# A helical minibinder against dihydrodipicolinate synthase

The starting design was an 89-residue minibinder modeled against a segment of dihydrodipicolinate synthase from Enterobacteriaceae. Nothing here was measured: every structure and every effect on binding is a computed prediction.

Target sequence: MLTAFRGIFPPVPTIVDAQGKLDKAGMARMIDHVLENGANGMLILGSGGEFSQFSSQQRKEIAAFCLSHVDGKVPVLVGIACAGTAETIDLGHHAQEHGADGECS

Starting design: SLKNYTAEELIDIAEEIQKKIMAHDLSNKKEIKELISEVKDVEENVEYAIRRIAKSSGDFEKGKEELEDLGNFLKDIRVSIIQLEFLLN

Here is the predicted structure of the unmutated complex.
């Protein structure tokens, strides 16, 4: 069960390579930067633009990597906005399975 | 402008800004600038609330808890400003 957090979650951009694929090293550094600045939570995959930039499978891979890297240090909210209801539910279940503290659409 | 917001009111305001962050296309610089302005207004009001509590608290332990909560809230506000400014540039 995911607890809804109130207030503001710093938005964290998805870091990609020249081919538009997840740059794991860059993403890890961005997450570390946000944590080192004292963030008590973060929002990943929260931009409307990221909805159209990544496939559902890419979003699952990005979410799994980020959640694993944060490793429960702070609450993480995952953006799951999609064109379809079934896809949104599927992304939400995936995020919950990987330890997300909330989802937003 | 500075107002005598309670901590709960400030959290409510920040939550509404969070909904805007999630609803906006963060490639739109005008929208990012507007969001930055809104979050900075909350930052100023949280700082003001901290000063009011530090000066007027008669109950040391209660004031300490409120200041810790607001301090943690302020960190998230400040990091959010940094992240929004990163997206702007």
């Amino acid at each position: 069960m995911l607890t809804a957090f109130r207030g503001i979650f710093p938005p964290v951009p998805t870091i990609v390579d020249a081919q538009g694929k997840l740059d794991k090293a860059g993403m890890a550094r961005m997450i570390d930067h946000v944590l080192e600045n004292g963030a008590n939570g973060m929002l990943i995959l929260g931009s409307g633009g990221e909805f159209s930039q990544f496939s559902s499978q890419q979003r699952k891979e990005i979410a799994a990597f980020c959640l694993s890297h944060v490793d429960g240090k702070v609450p993480v909210l995952v953006g799951i906005a999609c064109a379809g209801t079934a896809e949104t539910i599927d992304l939400g279940h995936h995020a919950q399975e990987h330890g997300a503290d909330g989802e937003c659409s | 402008s500075l107002k005598n917001y309670t901590a709960e009111e400030l959290i409510d305001i920040a939550e509404e800004i969070q909904k805007k962050i999630m609803a906006h296309d963060l490639s739109n610089k005008k929208e990012i600038k507007e969001l930055i302005s809104e979050v900075k207004d909350v930052e100023e009001n949280v700082e003001y609330a901290i000063r009011r509590i530090a000066k007027s608290s008669g109950d040391f332990e209660k004031g300490k808890e409120e200041l810790e909560d607001l301090g943690n809230f302020l960190k998230d506000i400040r990091v959010s400003i940094i992240q929004l400014e990163f997206l702007l540039n």

The binder met the target mainly through helices 1 and 3. Helix 1 followed the target loop from R6 to P11, making salt bridges, a hydrogen bond to the backbone and nonpolar contacts. Helix 3 lay across target P10, P11 and P13, the helix bearing M30, V34 and N37, and the loop at N40. Binder V39 reached target I8 from helix 2. Each mutant was made from the best design so far, called the baseline, and compared with it.

## Helix 3 and the proline-rich loop

When L84->R was modeled, the complex with the target was greatly destabilized. Binder L84, on helix 3, had rested against target P11, and the mutant could not be placed reliably on the target. A proline ring offers a nonpolar surface, which probably suited leucine better than a long, charged arginine. L84 was kept.

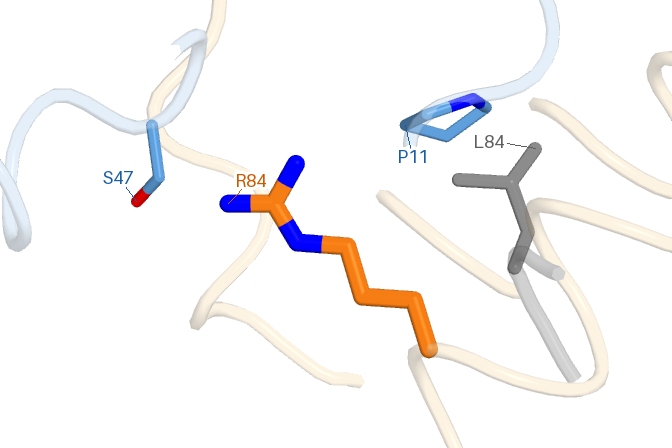
L84->R laid onto the earlier design's pose near target P11 and S47, with the old side chain gray, the new one orange and target residues blue. Here and below, any dashes link polar atoms that lie close in one sampled model; the discussion ignores those that don't recur across predictions.

Q83->L was expected to improve binding. On helix 3, Q83 had hydrogen-bonded to the backbone of target P11 and touched P11 and V34. Leucine gave up the hydrogen bond, kept both neighbors and added target P10 and V12. Fuller contact with this hydrophobic patch seems to have outweighed the lost polar bond. This mutant became the baseline.

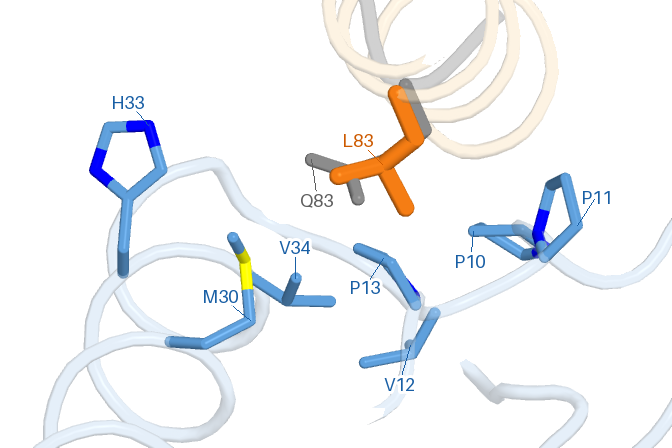
Q83->L among target P10, P11, V12, P13, M30, H33 and V34.

## The start of helix 1

In this binder, E8->Y was predicted to make little difference to binding. Binder E8 had formed a salt bridge with target R6, whereas tyrosine found no lasting partner. Binder D12 and E15 also paired with that arginine, which may have made one acid dispensable. The baseline retained E8.

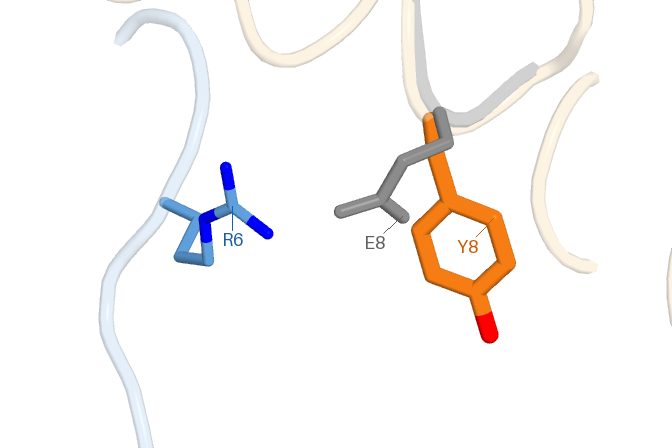
E8->Y beside target R6.

## The middle of helix 3 and neighboring helix 2

V79->F, applied to the baseline, yielded a much looser predicted binder. From helix 3, V79 had nestled among target P10, V34, N37 and A39. With phenylalanine, no dependable arrangement of the complex emerged. The likely reason was size, since a hollow that fits valine may have no room for an aromatic ring. The edit was dropped.

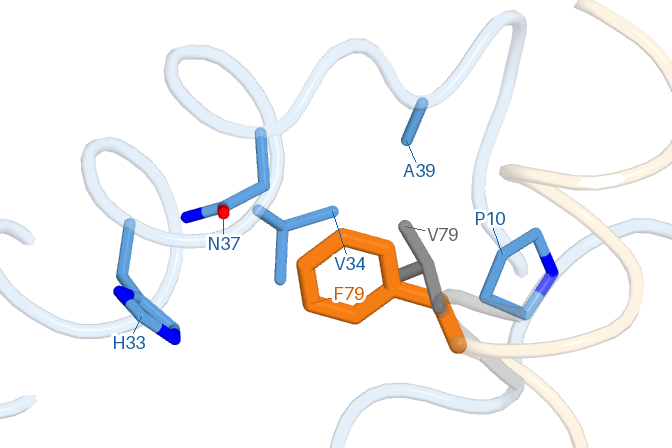
V79->F with target P10, H33, V34, N37 and A39.

When V39->A and D76->I were modeled together, the complex was strongly destabilized. Binder V39 on helix 2 had touched target I8, while D76 on helix 3 had lain against target P10 and N40 and hydrogen-bonded to the N40 backbone. The mutant's position on the target was uncertain. Alanine has less reach than valine, and an isoleucine side chain cannot hydrogen-bond, so either edit or both could have been responsible. Neither was carried forward.

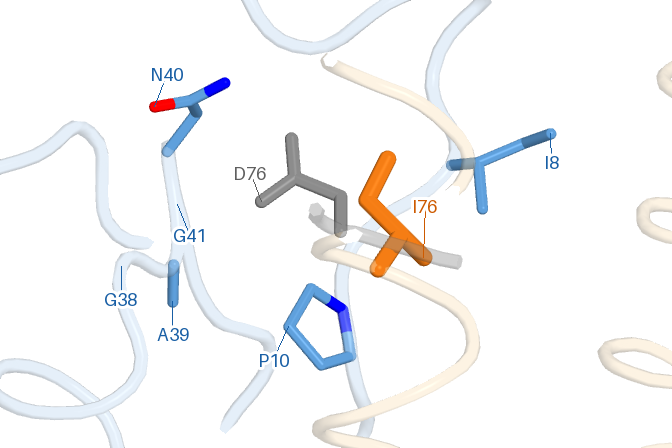
D76->I with target I8, P10, G38, A39, N40 and G41.

V79->H was expected to weaken binding severely. Valine's fit against target P10, V34, N37 and A39 gave way to a complex too uncertain to read contacts from. Histidine is more polar than phenylalanine, but both carry a rigid ring, which pointed to bulk and shape as the shared problem. V79 stayed.

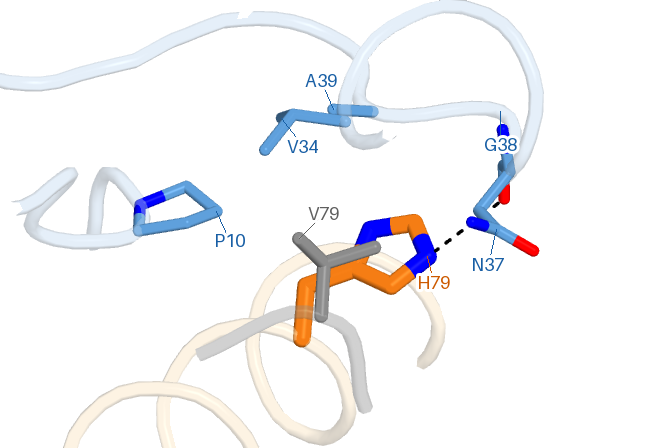
V79->H with target P10, V34, N37, G38 and A39.

## The far end of helix 1

In this binder, I21->R sharply reduced predicted binding. Binder I21 had spanned target I8 and P11. Arginine held only P11, and binder L26, in the following loop, lost its contact with target S47. A flexible, charged chain was probably a poor substitute for a branched hydrocarbon between nonpolar neighbors. The baseline was unchanged.

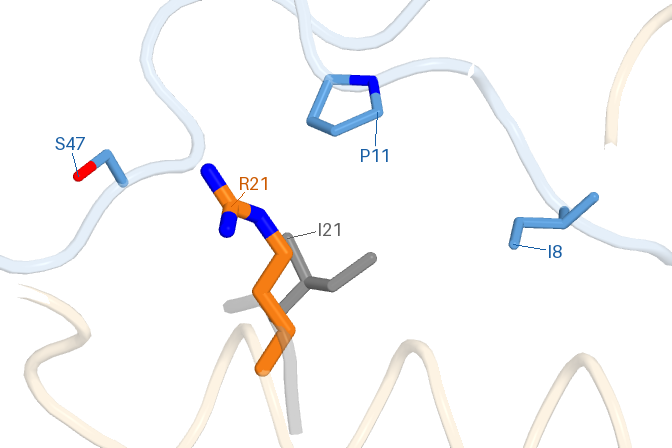
I21->R near target I8, P11 and S47.

Applied to the baseline, Q18->N yielded a looser binder in the prediction. Binder Q18 had lain along target I8 and F9 and hydrogen-bonded to the F9 backbone. Asparagine, one methylene shorter, bonded to the backbones of target G7 and F9 and still touched I8, but no longer packed against F9. Binder K75 also lost contact with target G38. The added hydrogen bond apparently did not repay the lost packing, and Q18 was retained.

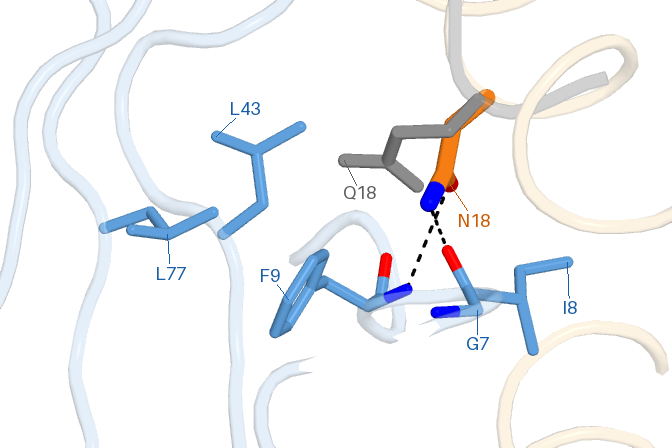
Q18->N with target G7, I8, F9, L43 and L77.

When M22->Q was modeled, the complex was essentially unaffected. Near the end of helix 1, methionine and glutamine both leaned on C104 in a target strand. The two side chains have similar reach, which may have mattered more here than polarity. M22 remained in the baseline.

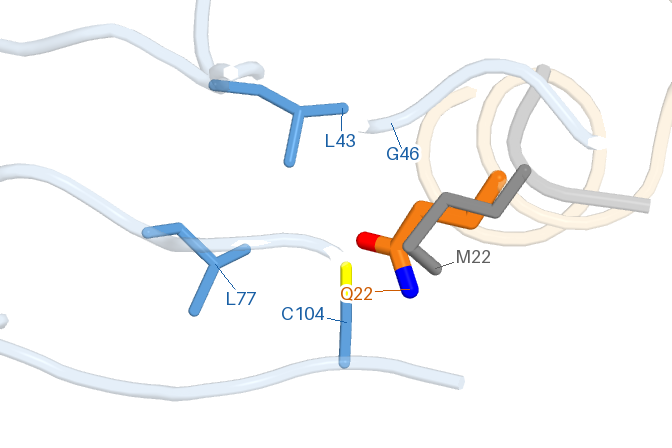
M22->Q near target L43, G46, L77 and C104.

## The margins of helix 3

F86->L was expected to leave binding about as it was. Near the binder's C-terminus, F86 had covered target P13 and M30, whereas the smaller leucine only grazed M30. That this cost so little suggested that the ring's contacts were peripheral. The edit was not adopted.

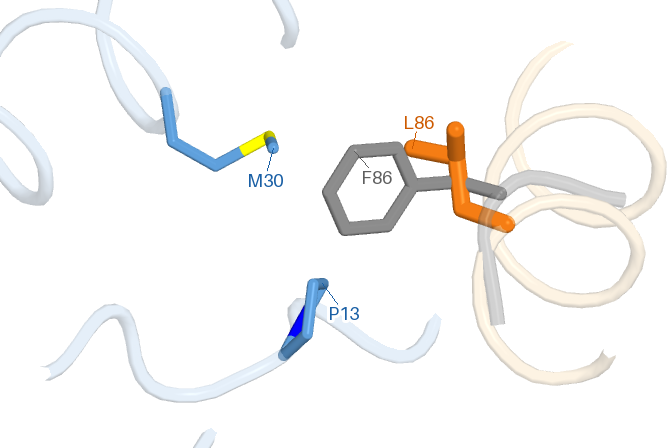
F86->L beside target P13 and M30.

In this binder, I77->K greatly reduced computed binding. Binder I77 had only brushed target I8, and lysine made no consistent target contact, but the whole binder shifted. Binder E8, I11 and D12 let go of target R6, while binder A14 and E15 met target F5 and binder E66 met target L2. The slight original contact did not explain so large an effect. Isoleucine may have supported the packing of the binder's own helices, where a charge would be costly. I77 was kept.

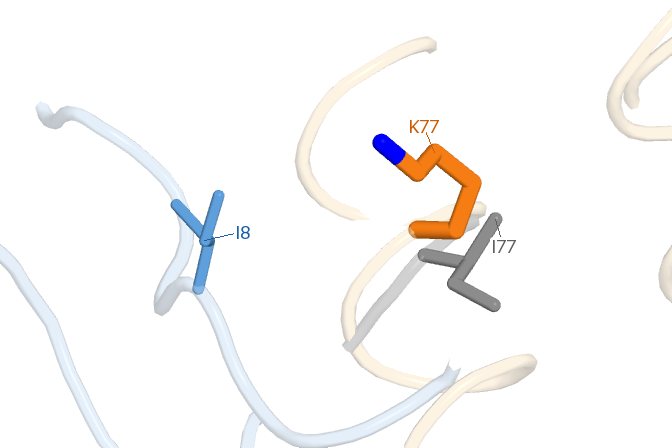
Binder I77->K near target I8.

## Helices 1 and 2 and the loop between them

Q18->E and D25->A, applied together, yielded a looser predicted binder. Glutamate preserved glutamine's contacts with target I8 and F9, including a hydrogen bond to the F9 backbone. In the binder loop, D25 had skimmed target G49, and alanine skimmed G48 and G49. A backbone-to-backbone hydrogen bond between binder H24 and target G48 disappeared. That loss, or the cost of partly burying a charge at position 18, could explain the result, but the two edits were not separated. Both were set aside.

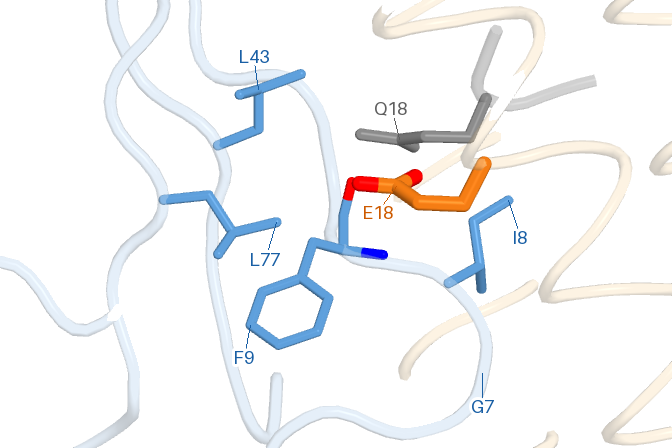
Q18->E with target G7, I8, F9, L43 and L77.

When A14->G and V39->L were modeled together, the complex was stabilized. Binder A14 on helix 1 had pressed against target G7 and I8, and V39 on helix 2 against I8. Both replacements touched those same partners only lightly, and the gains appeared elsewhere. Binder E15 made a backbone-to-backbone hydrogen bond with target G7, and binder F73 settled against G7 and I8, although binder S80 lost I8. Removing the alanine methyl while lengthening the helix 2 side chain may have let the target loop reseat itself. Neither edit could be credited alone, and both entered the baseline.

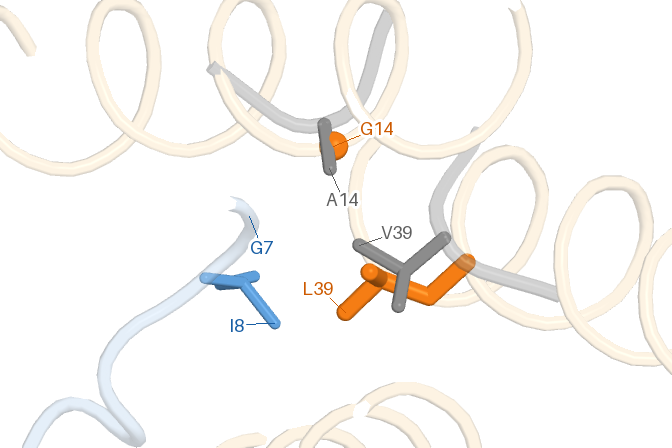
A14->G and V39->L around target G7 and I8.

## Helix 3 against the target helix

V79->H, now made on the updated baseline, was again expected to weaken binding severely. Here valine had contacted target P10, N37 and A39, and once more the histidine mutant had no trustworthy placement. The changes around target I8 had apparently made no room for a ring at this site. V79 was retained.

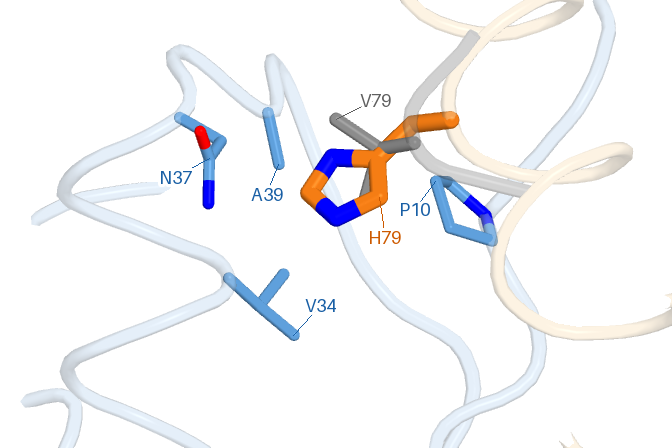
V79->H with target P10, V34, N37 and A39.

In this binder, I82->E boosted predicted binding. Binder I82 had made only glancing contact with target H33 and N37. Glutamate lay against H33 and hydrogen-bonded to it, so a carboxylate probably suited this polar face of the target helix better than a hydrocarbon. Elsewhere, binder L39 closed onto target I8, while the backbone hydrogen bonds from binder E15 to target G7 and from binder H24 to target G48 were lost. The mutant became the baseline.

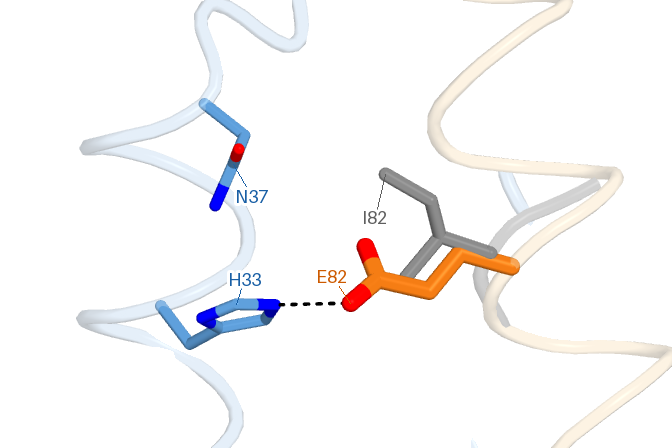
I82->E beside target H33 and N37.

## Helix 1 at target R6

I11->D, applied to this baseline, yielded a binder predicted to hold the target more loosely. Binder I11 had given target R6 a nonpolar surface to rest on. Aspartate formed its own salt bridge with R6, but those from binder E8, D12 and E15 all vanished. New contacts from binder I17 and I77 to target I8, and from binder L26 to target P11, did not compensate. Another acid in an already acidic patch probably competed with its neighbors for the same arginine. The edit was dropped.

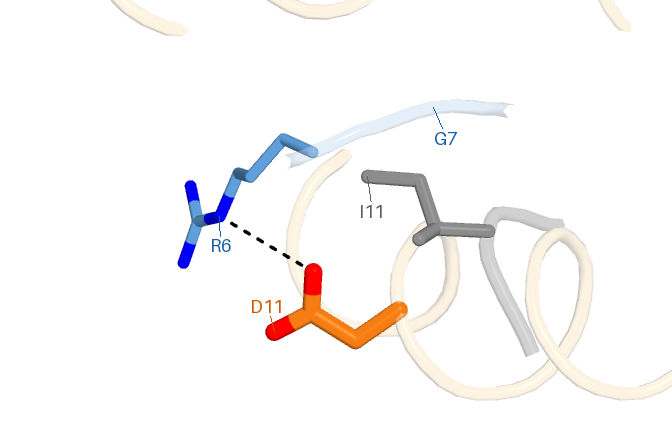
I11->D beside target R6 and G7.

## The whole interface

The best design carried Q83->L, A14->G, V39->L and I82->E. Its predicted binding was far better than that of the start, and its interface was modeled with confidence.

Final design: SLKNYTAEELIDIGEEIQKKIMAHDLSNKKEIKELISELKDVEENVEYAIRRIAKSSGDFEKGKEELEDLGNFLKDIRVSIELLEFLLN

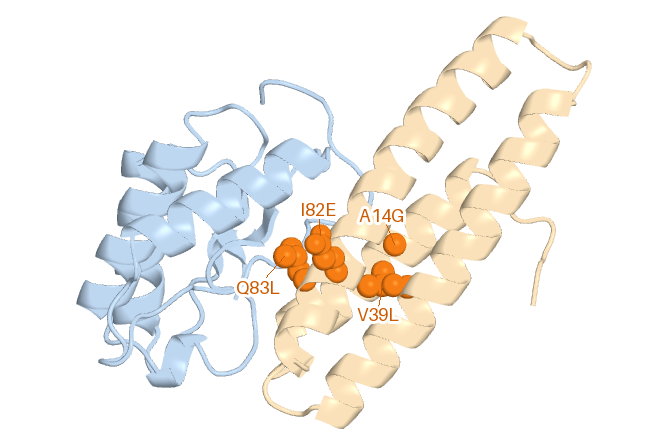
The final complex, with the target pale blue, the binder pale orange and the side chains that differ from the start shown as orange spheres.

Against this target, the predictions favored an aliphatic center over the proline-rich loop: binder I21 between target I8 and P11, L84 on P11, and L83 reaching from the prolines to M30 and V34. Beside them, binder position 79 needed a compact side chain such as valine. Binder G14 and L39 were favored as a pair around target G7 and I8.

Polar groups were favored where they had a well-placed partner: binder Q18 at the target F9 backbone, E82 at target H33, and the helix 1 acids around target R6 with a nonpolar I11 among them. Binder D76 bonded to target N40, though it was never varied alone. Binder positions 8, 22 and 86 each tolerated the one substitution tried.

The predictions argued against rings at binder position 79, positive charges at 21, 77 and 84, a shorter amide at 18 and an extra acid at 11. They favored a new hydrogen bond or salt bridge only where the surrounding packing and charge pairs largely survived.